The target is the DUF3201 domain-containing protein from Thermococci; the sequence used may be one domain of it.

Target sequence: MDIREIHNFLNKMWEETFKLREELREELKDFEVEEVGEVFNAYLYVDGRWEEMKYPHPAFTIRPGGEVGATPQGFYFVFAFSKDELTKEFIGRFLRKFKKQSFIYGMKNFLEDFYNPNNPRGYEEVFEKIKNSDEEFINFEVDTSFNREELKRKLREFIELAREFDLL
Starting binder, the first parent: MSILKQIFDVIFKVVRNKRLQRIRRGKSSRIRANVLGIEIDPEENTVTILLELEYEDDEPELIEITAYLDDDGNVYEVDVENLS

Modelled complex:
Amino acid sequence: MDIREIHNFLNKMWEETFKLREELREELKDFEVEEVGEVFNAYLYVDGRWEEMKYPHPAFTIRPGGEVGATPQGFYFVFAFSKDELTKEFIGRFLRKFKKQSFIYGMKNFLEDFYNPNNPRGYEEVFEKIKNSDEEFINFEVDTSFNREELKRKLREFIELAREFDLL
Amino acid sequence: MSILKQIFDVIFKVVRNKRLQRIRRGKSSRIRANVLGIEIDPEENTVTILLELEYEDDEPELIEITAYLDDDGNVYEVDVENLS
Repeated sequence: MDIREIHNFLNKMWEETFKLREELREELKDFEVEEVGEVFNAYLYVDGRWEEMKYPHPAFTIRPGGEVGATPQGFYFVFAFSKDELTKEFIGRFLRKFKKQSFIYGMKNFLEDFYNPNNPRGYEEVFEKIKNSDEEFINFEVDTSFNREELKRKLREFIELAREFDLL
Repeated sequence: MSILKQIFDVIFKVVRNKRLQRIRRGKSSRIRANVLGIEIDPEENTVTILLELEYEDDEPELIEITAYLDDDGNVYEVDVENLS
């Protein structure tokens, strides 16, 4: 995928996230939801001249600490919770429900995962690593496909789970 | 996955995490991210990205992202440094 194809794809996904936000209105009715209206600018040297290319972030935020969006690989959602609110049981339930779509990582060291499907760990080990870290907030991410019904179903399942544990 | 796609994925993840941090602190979620430079080093097998983050309610941040590539050209480690 070249630079122009990425740009076109992200603009298409921007439109899809608008539609997705409307489709999720009932699931998100108790949250403050805000579209990410920002684009990022890249100043690239193309064919002997500098060009500015604007790339949208196809996402919307869910206050106080969530986001739904799209990447070239599919839709995702992520929610951040205080480390002190987490239990082994919640982590175990999250990993069992979302399996190889699951990522758990910190907010400071967000590129080093406490859990990802390519290097899985048991939920007790994940919890111990979280407790021993210097993180204040922990991200729980679910990466899905481009199937909008799948995203909606899994977001509902996540919200229900998080509410069971008084995290949402 | 092409290196260009991986570069965008890394930038996207950095900006998203900054947005999540700011939302948790009650700040504006609006970020303007400017990619000021991308340098590929085939001898060190790294990609260095210079990223400027502009906020509505804070001073801008200048961020250097270093992505380390494996022999297949895939990012396996990323380092993020605030230069501002």

The structures, contacts and changes in binding described here all come from computational models scoring predicted interfaces; none was measured.

### M1→S

The first swap replaced M1, in the loop at the binder's start, with serine. M1 had no lasting contact with the target.

Computed binding stayed level, so the parent was kept. S1 found no lasting contact either. With nothing touching the target before or after, a neutral result is unsurprising.

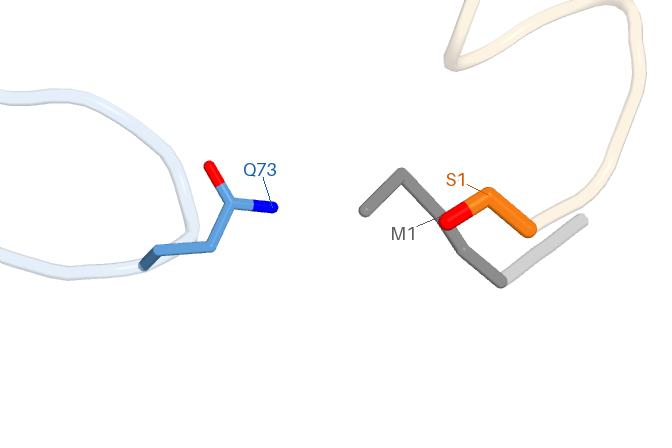
Close-up of M1→S near the target's Q73, with the old side chain in gray, the new one in orange and target residues in blue. Each close-up shows one of several predicted models, with close polar atoms joined by dashes; the text follows the consensus of the predictions, so the two can differ.

### D9→E, Q21→S, R30→D

Two of these swaps sat on helix 1 and one in the loop after it. D9 had no steady partner, Q21 lay against the target's M107, and R30 came only loosely near E34, G37 and E38.

The mutant was predicted to be neutral, and the parent stayed. E9 formed an H-bond to the target's Q73, S21 kept its contact with M107, and D30 held nothing steadily. An acid near the target's E34 and E38 probably had little to gain, but the three effects can't be separated.

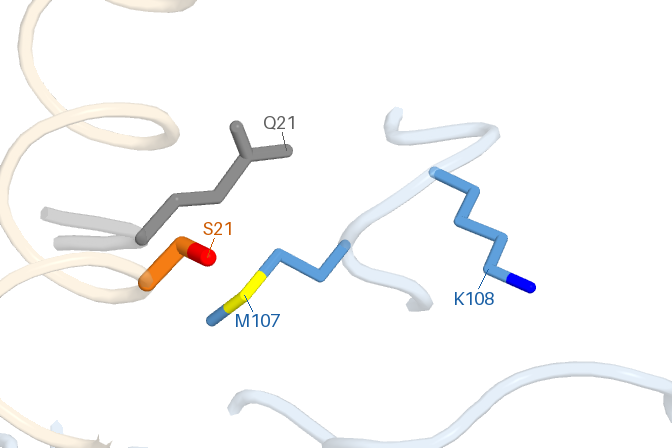
Close-up of Q21→S beside the target's M107 and K108.

### N17→V

N17, on helix 1, lay against the target's M107, with H-bonds to that residue's backbone and to N139. Valine can make neither bond through its side chain.

The swap was predicted to be beneficial, and the mutant became the parent. V17 rested against Y105, M107 and F110. Nearby, the binder's K13 gained contact with Y105, while R16 lost its H-bond to Y105 and its contact with E67. The likely reason is that a greasy side chain suits these largely nonpolar neighbors better than an amide does.

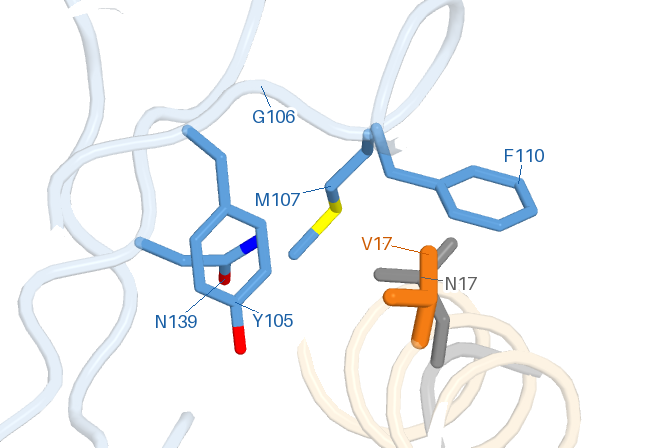
Close-up of N17→V among the target's Y105, G106, M107, F110 and N139.

### K5→D, V17→N, V47→I

This mutant put asparagine back at 17, where the parent's valine touched Y105, M107 and F110. K5, near the start of helix 1, only grazed the target's I6, and V47, on strand 2, had no steady contact.

Computed binding was unchanged, and the parent was kept. N17 recovered its H-bonds to N139 and the backbone of M107, D5 formed an H-bond to the backbone of the target's M1, and I47 stayed clear of the target. The new bond at D5 may have offset a loss at 17, or the valine may matter less than it first seemed.

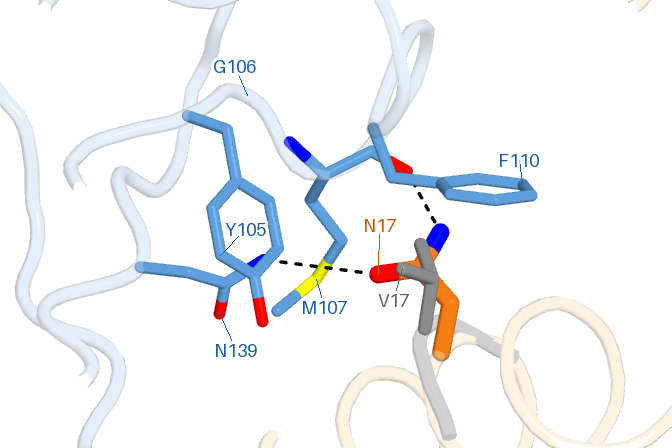
Close-up of V17→N among the target's Y105, G106, M107, F110 and N139.

### V17→M, L20→N, N34→I

In the parent, V17 touched Y105, M107 and F110, and L20, one turn along helix 1, lay against G66 and V78. N34, on strand 1, had an H-bond to the target's N41.

The mutant was predicted to bind much more weakly, so the parent stayed. M17 kept only M107, N20 had just loose contacts, and I34 lost the H-bond. Polar asparagine in place of leucine beside V78 is a plausible cause, though all three positions lost something.

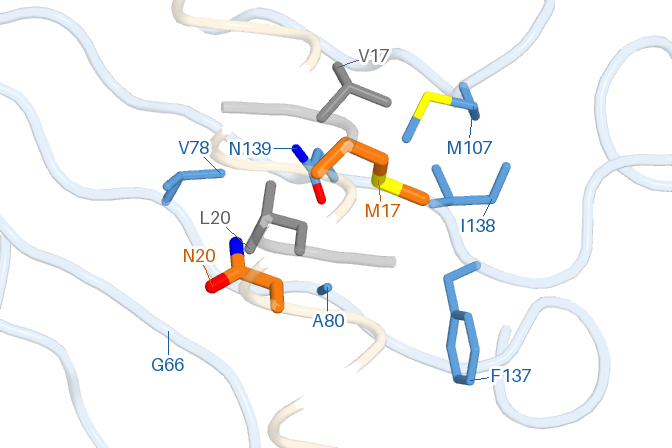
Close-up of V17→M and L20→N near the target's G66, V78, A80, M107, F137, I138 and N139.

### K5→A, R30→Q, A33→G

K5 still only grazed I6, and R30 hovered near E35, G37 and E38. A33, on strand 1, touched F40 and paired backbone to backbone with N41.

This combination was predicted to boost binding, and it became the parent. Q30 formed H-bonds to E34 and to the backbone of E35 and G37. G33 gave up F40 but paired with the backbone of both V39 and N41, while A5 stayed loosely near I6. Glutamine's new H-bonds offer a likely reason, but no single swap was isolated.

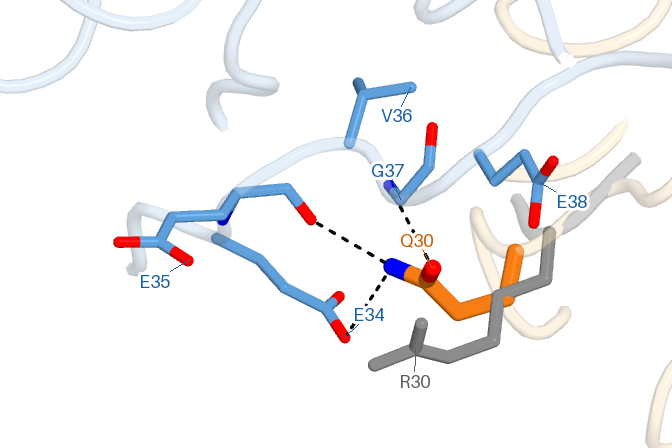
Close-up of R30→Q along the target's E34, E35, V36, G37 and E38.

### L20→G, I23→W, R32→M

L20 lay against G66 and V78, and I23, further along helix 1, against T61, R63, P64 and G65. R32, on strand 1, was only loosely near E38 and V39.

Predicted binding fell sharply, and the parent was kept. G20 retained only a faint contact with M107, W23 lost T61, and M32 stayed loose. The binder's R16 also lost its salt bridge with E67. Glycine has no side chain to replace leucine's nonpolar contacts, which probably contributed.

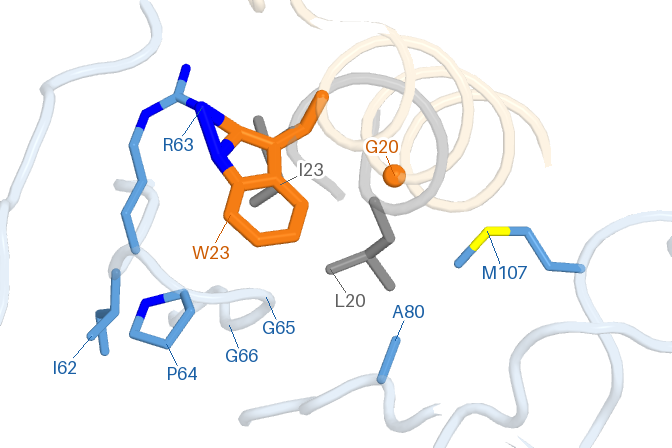
Close-up of L20→G and I23→W near the target's I62, R63, P64, G65, G66, A80 and M107.

### M1→S, R16→A, N74→K

R16, on helix 1, was heavily engaged: salt bridges with the target's E67 and E141, an H-bond to Y76, and contact with Y76 and V78. M1 and N74, both in loops, touched nothing steadily.

The mutant was predicted to bind more tightly and became the parent. A16 was left with loose contacts only, while S1 and K74 made none that lasted. Elsewhere, the binder's F8 reached P72, and D9 gained an H-bond to T71. These gains seem modest beside what R16 gave up, so the contacts don't fully explain the result.

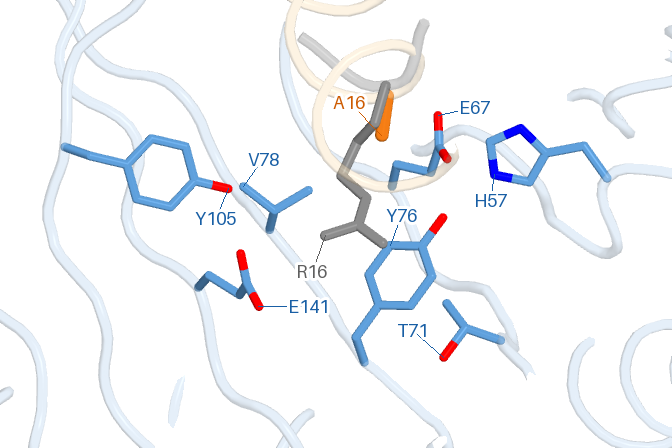
Close-up of R16→A near the target's H57, E67, T71, Y76, V78, Y105 and E141.

### I23→V, G33→D, V78→A

I23 touched T61, R63 and P64. G33 paired with the backbone of N41, and V78, on strand 4, lay against F110.

This set was predicted to be deleterious, leaving the parent in place. V23 kept only R63. D33 held the backbone pairing and added an H-bond to Y55 and contact with F40, but the binder's F12 and V15 both lost F40. A78 still met F110. Valine's smaller side chain may have cost contact at 23, though D33 could equally be to blame.

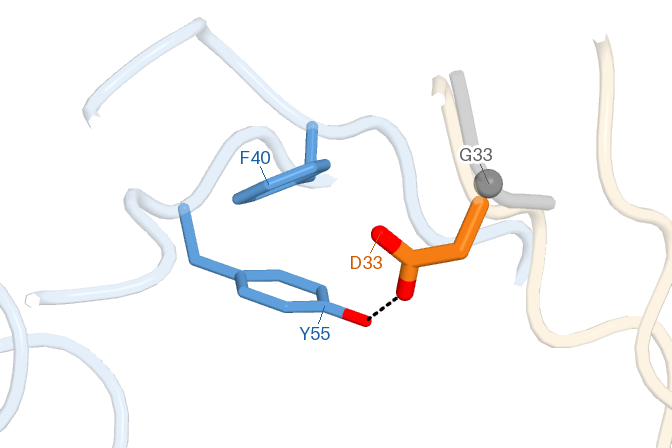
Close-up of G33→D beside the target's F40 and Y55.

### K18→M, R25→F, L36→Q

K18, on helix 1, lay against M107. R25, near that helix's end, joined a salt bridge with E136 to contact with F137, and L36, on strand 1, only brushed Y43.

The outcome was predicted to be neutral, so the parent stayed. M18 kept M107, and F25 kept F137 but lost the salt bridge; Q36 had no steady contact. Aromatic contact with F137 may have made up for the missing charge pair.

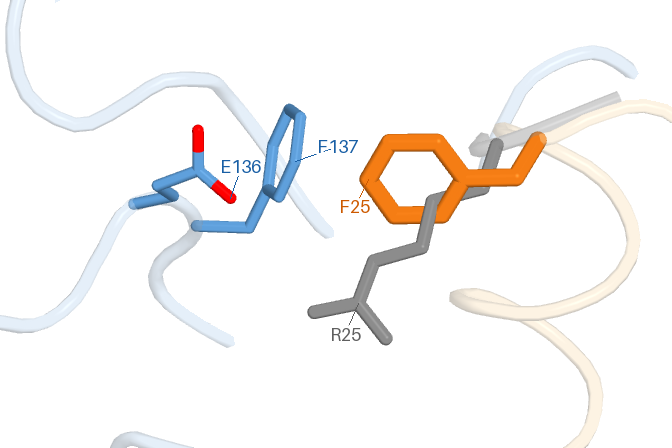
Close-up of R25→F beside the target's E136 and F137.

### K13→R

K13, on helix 1, formed salt bridges with the target's E141 and D143 and lay along Y76 and E141.

This single swap was predicted to diminish binding severely, and the parent was kept. R13 preserved both salt bridges but touched F110 instead of Y76. Since the positive charge remained, charge alone can't explain the drop; arginine's larger side chain may simply fit less well here.

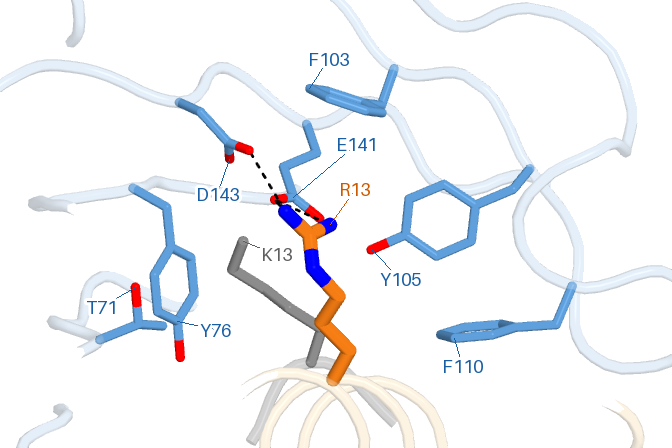
Close-up of K13→R among the target's T71, Y76, F103, Y105, F110, E141 and D143.

### K13→L, I23→L, S29→A

K13 held the same salt bridges with E141 and D143, and I23 touched T61, R63 and P64. S29, in the loop after helix 1, was loosely near E34, E38 and R63.

Computed binding went down by a large margin, and the parent stayed. L13 turned to Y105 and L111, L23 exchanged P64 for G65, and A29 remained loose. Losing the positive charge beside two acids is a likely contributor, though the swaps were not tested apart.

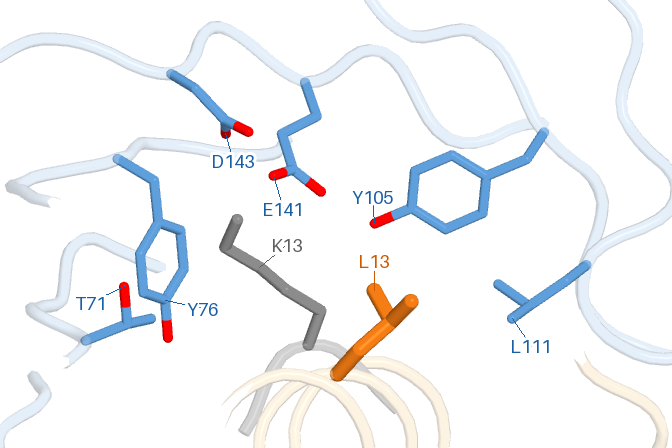
Close-up of K13→L among the target's T71, Y76, Y105, L111, E141 and D143.

### V15→A

V15, on helix 1, lay against the target's F40 and H57.

The swap was predicted to be neutral, and the parent was kept. A15 held on to F40 but lost H57, which suggests that the contact with H57 adds little.

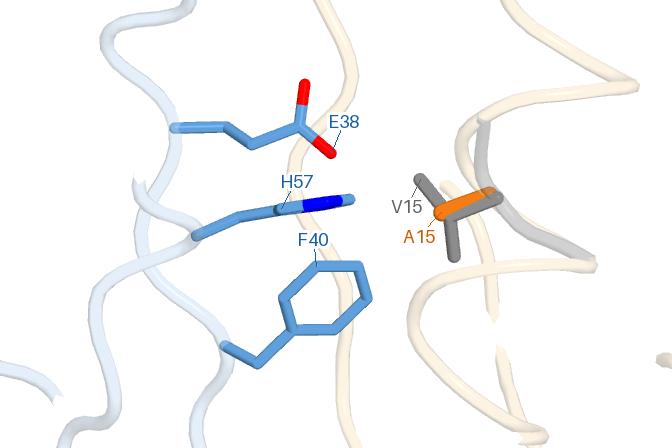
Close-up of V15→A near the target's E38, F40 and H57.

### F12→Y, R25→K, L51→Y

F12, on helix 1, sat among L10, F40, H57 and T71. R25 had its salt bridge with E136 and its contact with F137, and L51, on strand 2, rested on F40.

The mutant was predicted to bind more weakly, so the parent stayed. Y12 kept its neighbors and added an H-bond to the backbone of P56. K25 lost both firm contacts, and Y51 only brushed F40. The missing salt bridge is a doubtful culprit on its own, because R25→F lost it too within a neutral set.

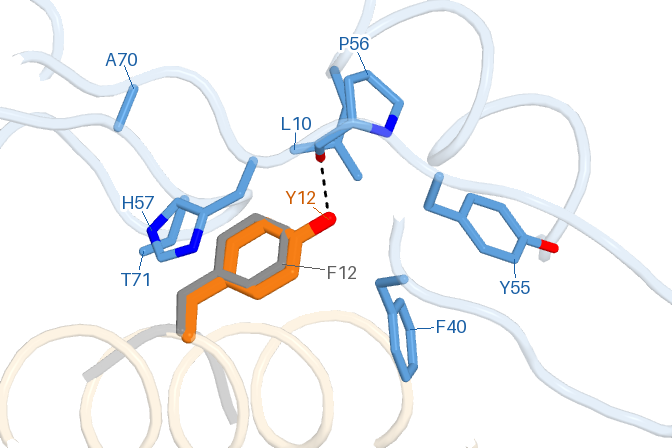
Close-up of F12→Y among the target's L10, F40, Y55, P56, H57, A70 and T71.

### Q6→L

Q6, on helix 1, came only loosely near the target's Q73.

Computed binding held steady, and the parent was unchanged. L6 was no closer to Q73, so there was little contact to win or lose.

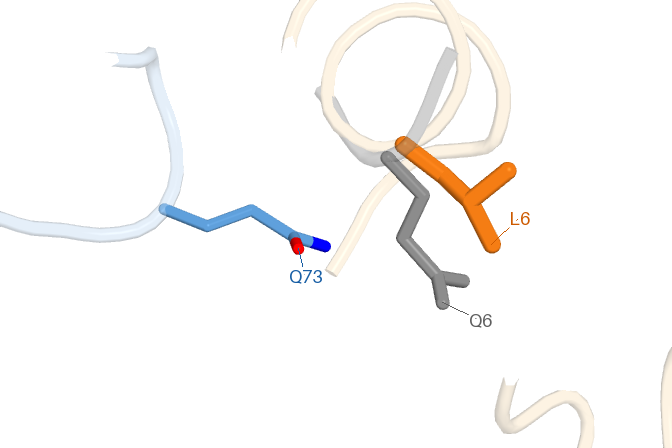
Close-up of Q6→L near the target's Q73.

### The best design

The overall best was the mutant carrying M1→S, R16→A and N74→K on top of the earlier gains. It was predicted to bind far more tightly than the starting design.

Best binder: SSILAQIFDVIFKVVAVKRLQRIRRGKSSQIRGNVLGIEIDPEENTVTILLELEYEDDEPELIEITAYLDDDGKVYEVDVENLS

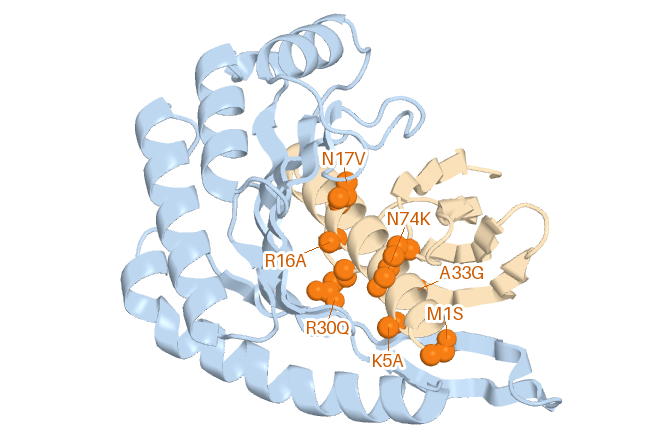
The whole complex, with the target in pale blue, the binder in pale orange and side chains that differ from the start as orange spheres.

### What this target wants from a binder

The predictions favor a helix with a nonpolar face and a few well-placed charges. L20 should stay large and greasy against G66, V78 and A80: asparagine and glycine both appeared in sets that lost heavily. I23 is best left alone, since valine, leucine and tryptophan all came in losing sets. F12 also looks worth keeping, with less certainty.

Position 17 favors valine near Y105, M107 and F110, although asparagine was tolerated in one combination. K13 is the clearest charged position. It faces E141 and D143, and even arginine was predicted to be costly. More charge is not always better, however: the set that removed R16 improved.

At the edge of the site, Q30 and G33 arrived together in a winning set and are sensible to keep; aspartate at 33 appeared in a losing one. Positions 1, 6 and 15 tolerated their single swaps, so they offer room for change but little evidence of gain. Above all, avoid polar or missing side chains at 20 and any casual replacement of K13.